Student: The target is an arginine ABC transporter substrate-binding protein from Legionella. Its site combines a largely hydrophobic helical surface with the edge of a β-sheet.

The target sequence is MPGKIDLAIAAITITDERQQAFLFSLPYLASEARFVTTKNNSLKSLKKLTHKKTGIIRDSLFKQLITQKFKSNSIKEYPSTDKLITALNQYEVDVLLMDDFSADYWIANNNRLFKGVGDTIPIGIGYGIMAKKNSMALINKMNQALKQIERNGIYLSLYNKYFHTIPMH

The starting design, an 86-residue minibinder, is MSKEPDIKKTEDKDEKGNIILKIIIPNDDDDDLYFELILKILIAFSFAYRGQIFVEIKKDPKYIIITIYVDGDAPPPPPPFPLEIR

The predicted pose of the binder on its target:
């Protein structure tokens, strides 16, 4: 990556640990996780998610979530979503744990192949736009812009363009 | 007129296959308009690609150059399914 990056947006959950090293905008999307499996898998609930091989994206918060709340399940890490989906399709893993907006996308567009397992799981307070610690002015401008697009309806328009349902249950 | 800037776009790939998009807009000293535009683009690409997006912003007296790097290992998402909005 070039060393001159001003902003990163990559479904980065705002956490206290990360805020020690970086600045974050206000949250722009709720940060939730969802388990995904193949349609032919009998797994339907989180209570029965035991002793499974679980695929996750490398360097994600999902490793900590699994080791804390889904302890009997093993972890296999993958560098990209494409490789993660391929691994599930090839039965290298039994389930995936991924960001809910990504899971929603893959399930909705491949509903004959994939399904969710149980309800979403909240992780942190939301995804934020990340910047270097010395970039407060830039983050303040991003926050002003976020408030404006929420107020004028542009945010909802963007959300509805790329997601199949409004995230409310 | 709505201040939709006169946008020039280029698309290329680096040696690793990462997508590089350059967006060039006039620097007319209205910072609020270009930050709103930057944010719209970032959120749209984040929702579309569901991957890692990094941004470099270069500002000179004539232009604001926004370079967007999209992780080339992520497959492009399929088009979103149209939903009717109430």
């Amino acid at each position: 990556m070039p060393g001159k990056i001003d902003l990163a947006i990559a479904a980065i959950t705002i956490t206290d640990e990360r805020q020690q090293a970086f600045l974050f905008s206000l949250p722009y999307l709720a940060s939730e996780a969802r388990f995904v499996t193949t349609k032919n898998n009998s797994l339907k609930s989180l209570k029965k998610l035991t002793h499974k091989k679980t695929g996750i994206i490398r360097d994600s918060l999902f490793k900590q979530l699994i080791t804390q709340k889904f302890k009997s399940n093993s972890i296999k890490e993958y560098p990209s979503t494409d490789k993660l989906i391929t691994a599930l399709n090839q039965y290298e893993v039994d389930v995936l744990l991924m960001d809910d907006f990504s899971a929603d996308y893959w399930i909705a567009n491949n509903n004959r192949l994939f399904k969710g397992v149980g309800d979403t799981i909240p992780i942190g307070i939301g995804y934020g736009i990340m910047a270097k610690k010395n970039s407060m002015a830039l983050i303040n401008k991003m926050n002003q812009a976020l408030k404006q697009i929420e107020r004028n309806g542009i945010y909802l328009s963007l959300y509805n363009k790329y997601f199949h349902t409004i995230p409310m249950h | 007129m709505s201040k939709e800037p006169d946008i020039k776009k280029t698309e290329d790939k680096d040696e690793k296959g990462n997508i590089i998009l350059k967006i060039i807009i006039p620097n007319d000293d209205d910072d609020d308009l270009y930050f709103e535009l930057i944010l719209k683009i970032l959120i749209a690409f984040s929702f579309a690609y569901r991957g890692q997006i990094f941004v470099e912003i270069k500002k000179d007296p004539k232009y604001i150059i926004i370079t967007i790097y999209v992780d080339g290992d992520a497959p492009p998402p399929p088009p979103p399914f149209p939903l009717e909005i109430r």

Tutor: The binder lays its first helix on that surface and pairs its third strand with the sheet. All structures and effects on binding here are computed, so they are plausible guesses rather than measurements.

Student: The first variant has I43R and F47M in the helix. Binder Ile43 touches target Tyr155 and Leu158, while Phe47 sits among target aromatics including Tyr159, Tyr162 and Phe163. Is it predicted to bind more strongly or more weakly than the start?

Tutor: More weakly. No reliable pose emerges, so the new contacts are unknown. Putting a charge into a hydrophobic patch while removing a ring probably hurts, though the effects cannot be separated.

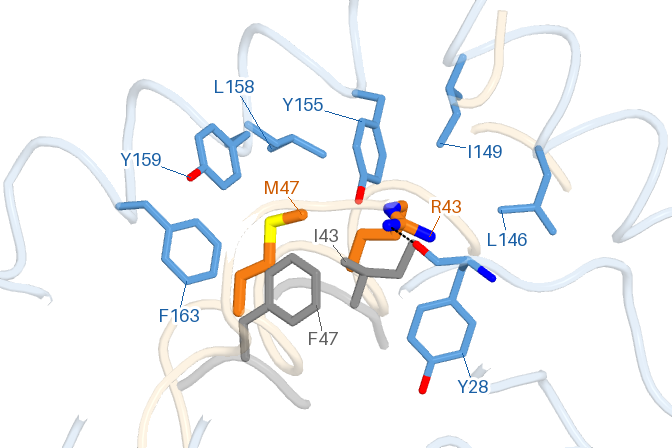
I43R and F47M near target Tyr155, Leu158, Tyr159 and Phe163, with old side chains gray, new ones orange and target residues blue. In every panel, a dashed line is a polar contact in that particular model; the discussion ignores those that don't recur across predictions.

Student: Back on the start, F47L shrinks that same aromatic residue. With it comes R50Q, where the loop arginine hydrogen-bonds to the backbones of target Phe101 and Tyr162. What do they do to binding?

Tutor: They weaken predicted binding, and the pose shifts. Leu47 reaches only part of the aromatic cluster, and Gln50 trades the backbone bonds for one to target Ser102. Either loss could be responsible.

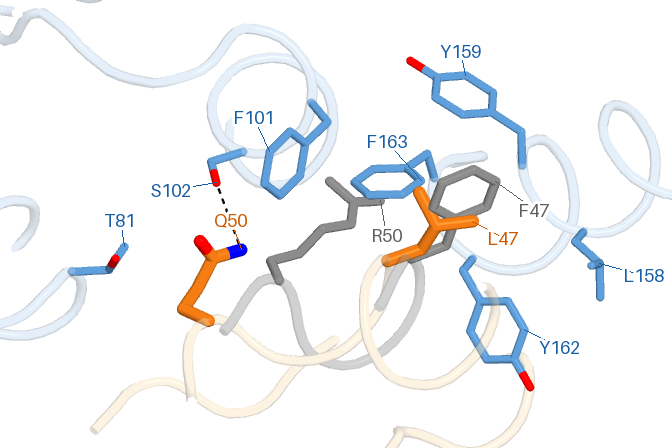
F47L and R50Q with target Phe101, Ser102, Tyr159, Tyr162 and Phe163.

Student: Helix residue Leu39 rests on target Ala145, Leu146 and Ile149, and strand residue Glu56 grazes target Lys4 and Asp6. Is complex formation favoured or disfavoured by L39V with E56K?

Tutor: Neither, as modelled, so the start remains the incumbent, the best design so far. Val39 holds the same patch and Lys56 forms a salt bridge with target Asp6. Lost contacts with target Tyr105 may offset any gain.

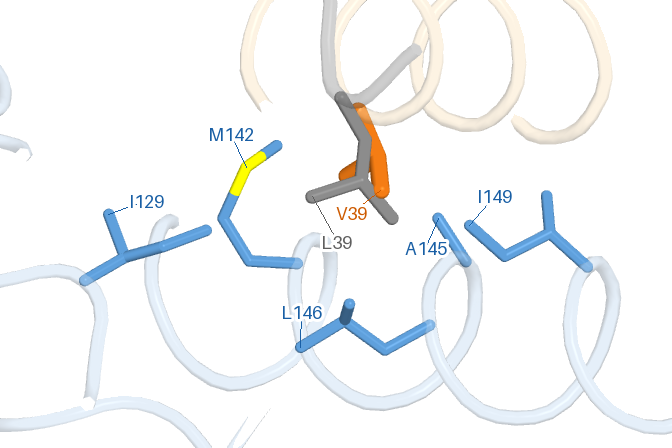
L39V with target Met142, Ala145, Leu146 and Ile149.

Student: Helix residue Lys40 touches target Ile154, and strand residue Ile53 meets target Ile9 through both backbone and side chain. Is K40H with I53L an upgrade or a downgrade?

Tutor: A predicted sideways move, which is not kept. The pose shifts and His40 adds target Leu158, but both residues retain the old contacts, which may be why little changes.

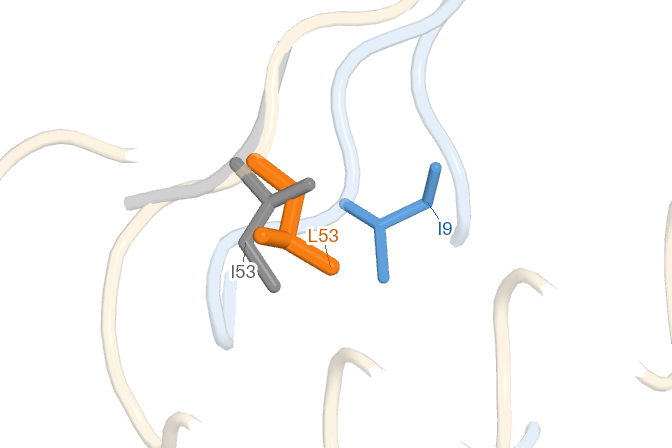
I53L beside target Ile9.

Student: I53M changes that same partner of target Ile9, and K59F replaces a strand lysine with no lasting target contact. Is this variant a stronger or weaker binder than the incumbent?

Tutor: A stronger one, by prediction, and it becomes the incumbent. The pose shifts: Met53 loses the pairing with target Ile9, Phe59 only brushes target Gly3, Lys4 and Ile5, and binder Ile43 and Ser46 gain contact with target Tyr28. The benefit may come from this reseating.

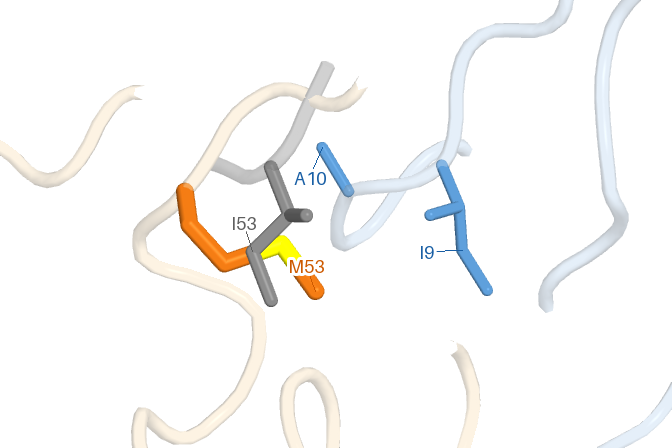
I53M with target Ile9 and Ala10.

Student: Loop residue Gln52 now lightly touches target Thr81 and Ser102. What does Q52E do to binding?

Tutor: Nothing notable; predicted binding holds steady and the incumbent stays. Glu52 reaches target Ile12, but packing on target Leu7 and Ile9 is lost elsewhere, perhaps an even trade.

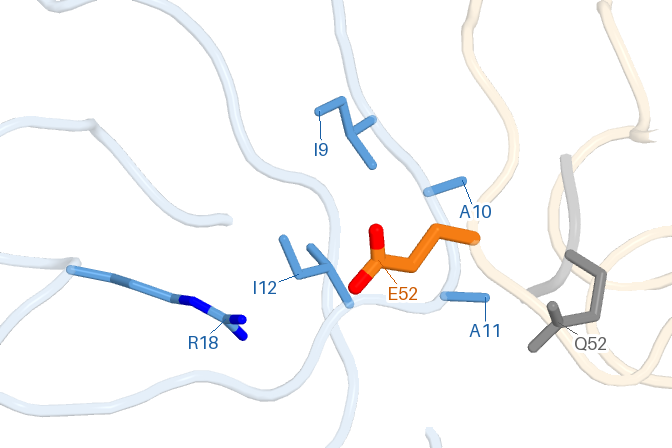
Q52E, with the old binder laid onto the new pose, near target Ile9, Ala10, Ala11 and Ile12.

Student: Loop residue Asp31 has no consistent target contact. Does D31E favour or disfavour complex formation?

Tutor: It disfavours it in the prediction, although Glu31 gains a salt bridge with target Lys141. Exposed salt bridges are often worth little, and this one may not repay lost packing on target Leu7 and Tyr105.

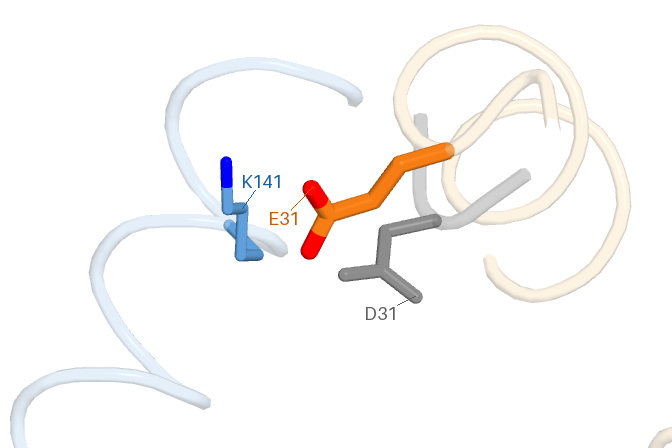
D31E beside target Lys141.

Student: Helix residue Phe35 lies against target Leu138, Lys141 and Met142, and Met53 grazes target Ala10. Is F35Y with the reversion M53I an upgrade or a downgrade?

Tutor: Neither, as computed, and the incumbent stays. Tyr35 keeps target Lys141 and Met142 but loses Leu138, while Ile53 makes only faint contact. This suggests that either ring is tolerated and that methionine is not essential at 53.

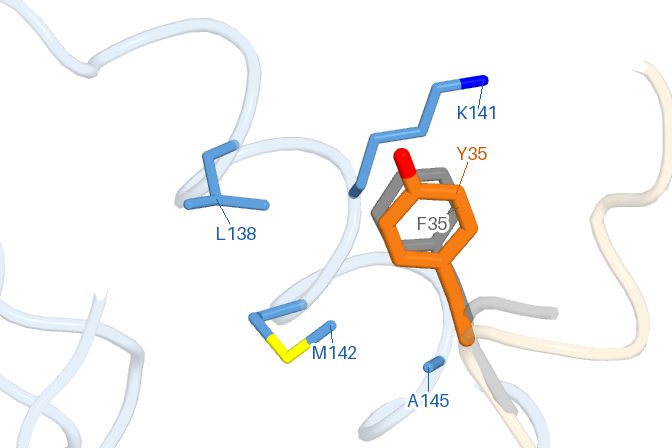
F35Y with target Leu138, Lys141, Met142 and Ala145.

Student: Helix residue Glu36 touches target Ile149 and hydrogen-bonds to Asn152. Ile85, in the binder's tail, rests on target Leu158, Lys161 and Tyr162. Does E36R with I85Y make a stronger or weaker binder?

Tutor: A weaker one is predicted. Arg36 hydrogen-bonds to target Gln148 instead, while Tyr85 finds no stable contact and binder Pro80 loses its backbone bond to target Tyr162. A loosened tail is one possible cause.

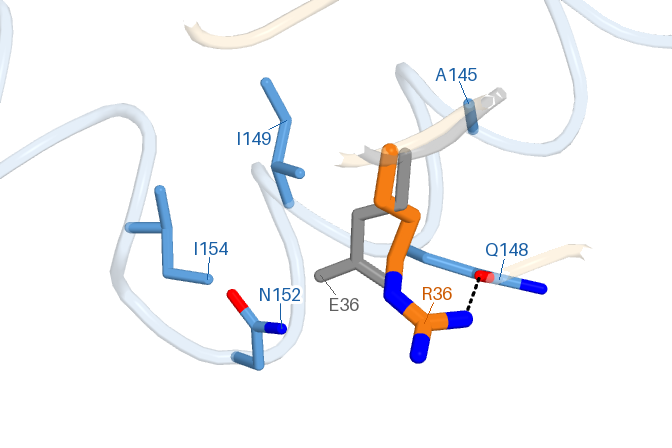
E36R with target Ala145, Gln148, Ile149 and Asn152.

Student: F59K restores the original lysine where Phe59 only skims target Gly3, Lys4 and Ile5. What does it do to binding?

Tutor: It weakens modelled binding. Lys59 holds no target contact, and Met53 pairs with target Ile9, as position 53 does in the start. This single change shows that Phe59 contributes, possibly by influencing how the strand sits, since its own contacts explain little.

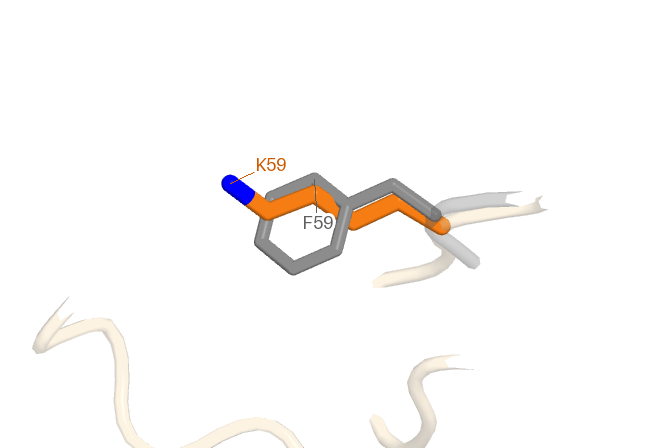
F59K, with the old binder laid onto the new pose and no target residue close enough to draw.

Student: L39V returns, now with I85L. Leu39 touches target Ala145, Leu146 and Ile149, and Ile85 touches target Leu158, Lys161 and Tyr162. Is complex formation favoured or disfavoured?

Tutor: Favoured, by prediction, and both changes enter the incumbent. Each residue touches less: Val39 keeps target Ala145 and Leu146, and Leu85 keeps target Tyr162. The strand's contacts rearrange, with Glu56 meeting target Leu7 and Lys58 meeting target Ile5, so the gain may be indirect. Neither change can take sole credit.

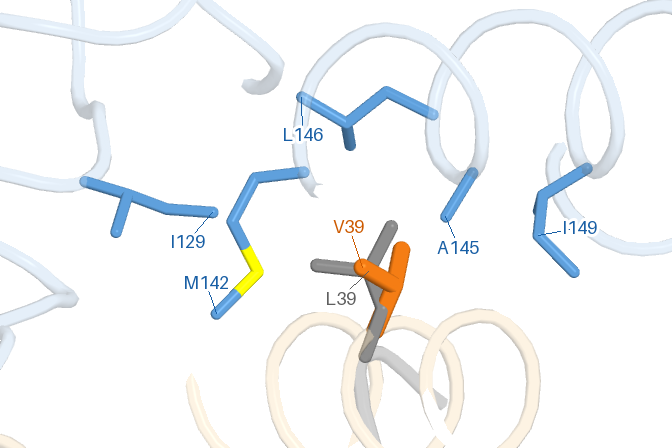
L39V with target Ile129, Met142, Ala145, Leu146 and Ile149.

Student: Binder Glu36 now rests on target Ala145 and Gln148, and loop residue Asp73 sits near the like charge of target Asp82. Is E36Q with D73E an upgrade or a downgrade?

Tutor: A predicted downgrade. Gln36 hydrogen-bonds to target Gln148 and Asn152, and Glu73 meets target Ser80. However, binder Pro80 loses its hold on target Lys161 and Tyr162, which may outweigh those additions.

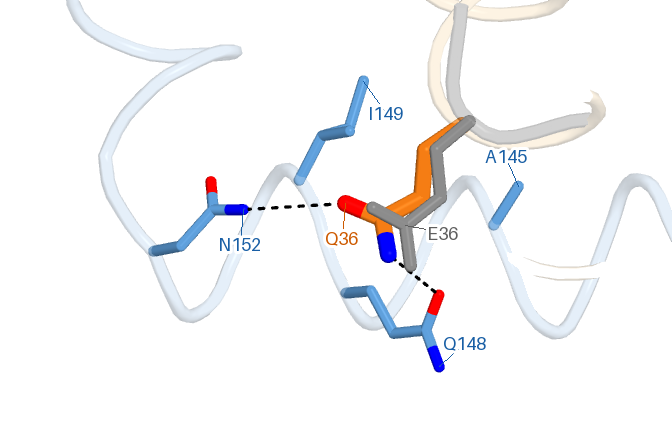
E36Q with target Ala145, Gln148, Ile149 and Asn152.

Student: Helix residue Leu42 nestles against target Ala10, Tyr28 and Ile129. What does L42Y do to binding?

Tutor: It is expected to weaken binding. Tyr42 hydrogen-bonds to the backbone of target Ala8 but loses Tyr28. A larger ring with a polar tip probably fits this hydrophobic spot less well.

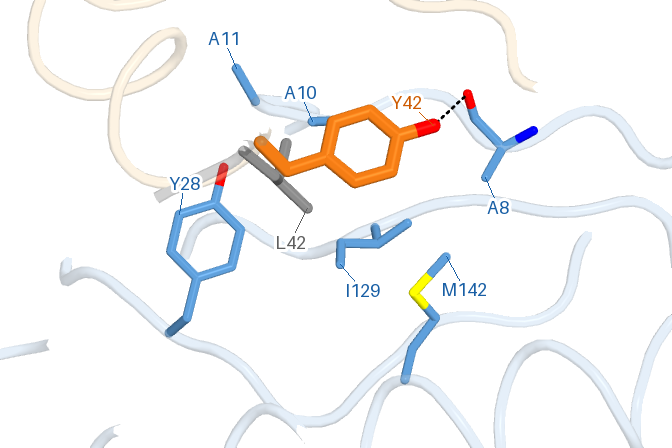
L42Y with target Ala8, Ala10, Tyr28 and Ile129.

Student: Helix residue Ser46 touches target Tyr28 and hydrogen-bonds to it. Is complex formation favoured or disfavoured by S46T?

Tutor: Favoured, as modelled, and this variant becomes the incumbent. Thr46 keeps the hydrogen bond and adds packing against target Ala11 and Tyr127. Its extra methyl group likely fills spare room while the hydroxyl does the same job.

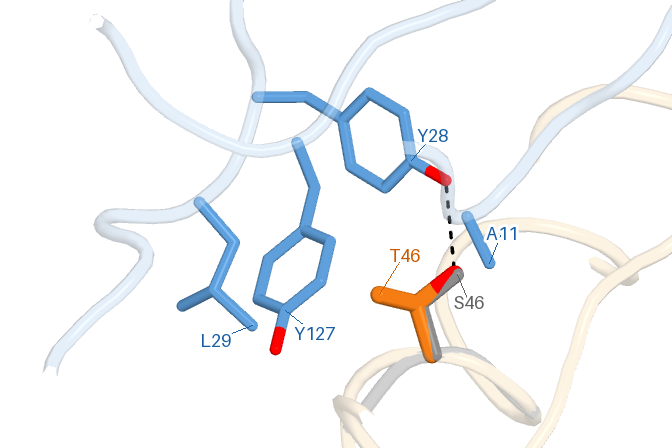
S46T with target Ala11, Tyr28, Leu29 and Tyr127.

Student: Binder Phe35 still covers target Leu138, Lys141 and Met142, and Leu85 now touches target Lys161. Is F35K with L85M an upgrade or a downgrade?

Tutor: A downgrade in the prediction. Lys35 keeps only target Met142, Met85 makes slight contact, and binder Arg50 loses a salt bridge with target Asp100. Replacing a ring with a positive charge near target Lys141 plausibly hurts, though that change is not isolated.

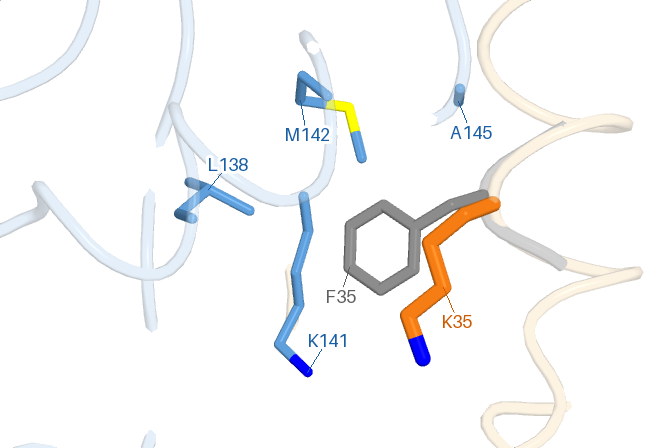
F35K with target Leu138, Lys141, Met142 and Ala145.

Student: Binder Ile43 sits among target Tyr28, Leu146, Tyr155 and Leu158. Phe59 now pairs its backbone with target Asp6 and lies against Leu138 and Met142. Does I43S with F59Q give a stronger or weaker binder?

Tutor: A far weaker one, by prediction. Ser43 scarcely reaches its neighbours, and Gln59 keeps the backbone pairing but loses the packing. Removing hydrophobic anchors from both helix and strand probably explains the large drop.

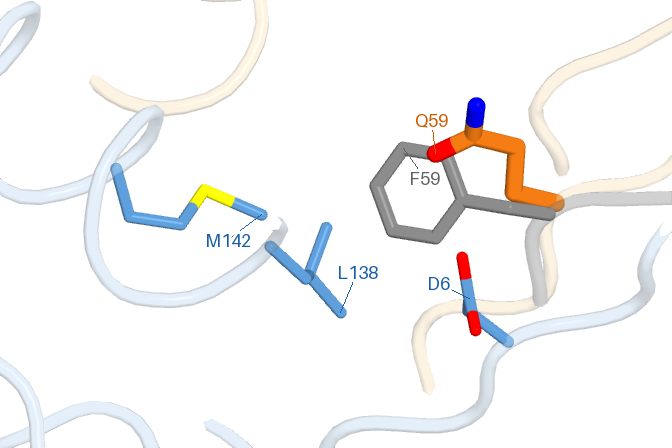
F59Q with target Asp6, Leu138 and Met142.

Student: Which design is best overall?

Tutor: The one carrying L39V, S46T, I53M, K59F and I85L. It is predicted to bind far better than the start, with a confidently modelled interface.

Its sequence is MSKEPDIKKTEDKDEKGNIILKIIIPNDDDDDLYFELIVKILIAFTFAYRGQMFVEIKFDPKYIIITIYVDGDAPPPPPPFPLELR

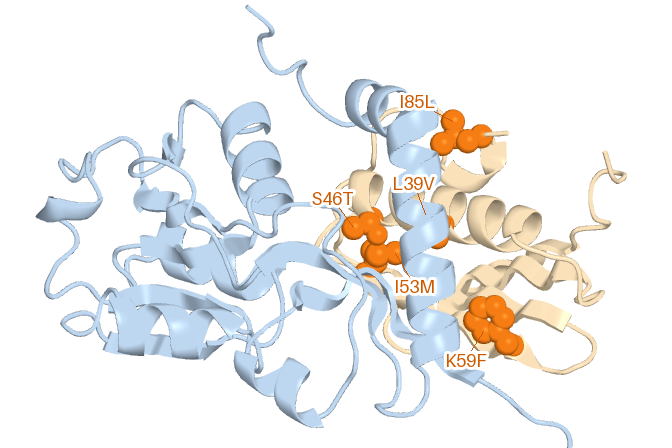
The final complex, with the target pale blue, the binder pale orange and side chains that differ from the start as orange spheres.

Student: What does this target want from a binder?

Tutor: The predictions favour a hydrophobic helix face: an aromatic at 35 over target Met142, valine or leucine at 39, leucine at 42, isoleucine at 43, and phenylalanine at 47 among target Tyr159, Tyr162 and Phe163. At 46 they favour threonine, which both packs and hydrogen-bonds to target Tyr28.

They also favour a strand paired with target Asp6, Ala8 and Ala10, carrying Phe59 against target Leu138 and Met142. Around this core, binder Arg50 bridges to target Asp100, and the proline-rich tail, with an aliphatic residue at 85, follows target Tyr105, Lys161 and Tyr162. The preferences at 42, 46 and 59 rest on single changes; the others are less certain.

The predictions argue against charged or small polar residues at the hydrophobic anchors, tyrosine at 42, and giving up packing or tail contacts for an extra salt bridge or hydrogen bond at the rim.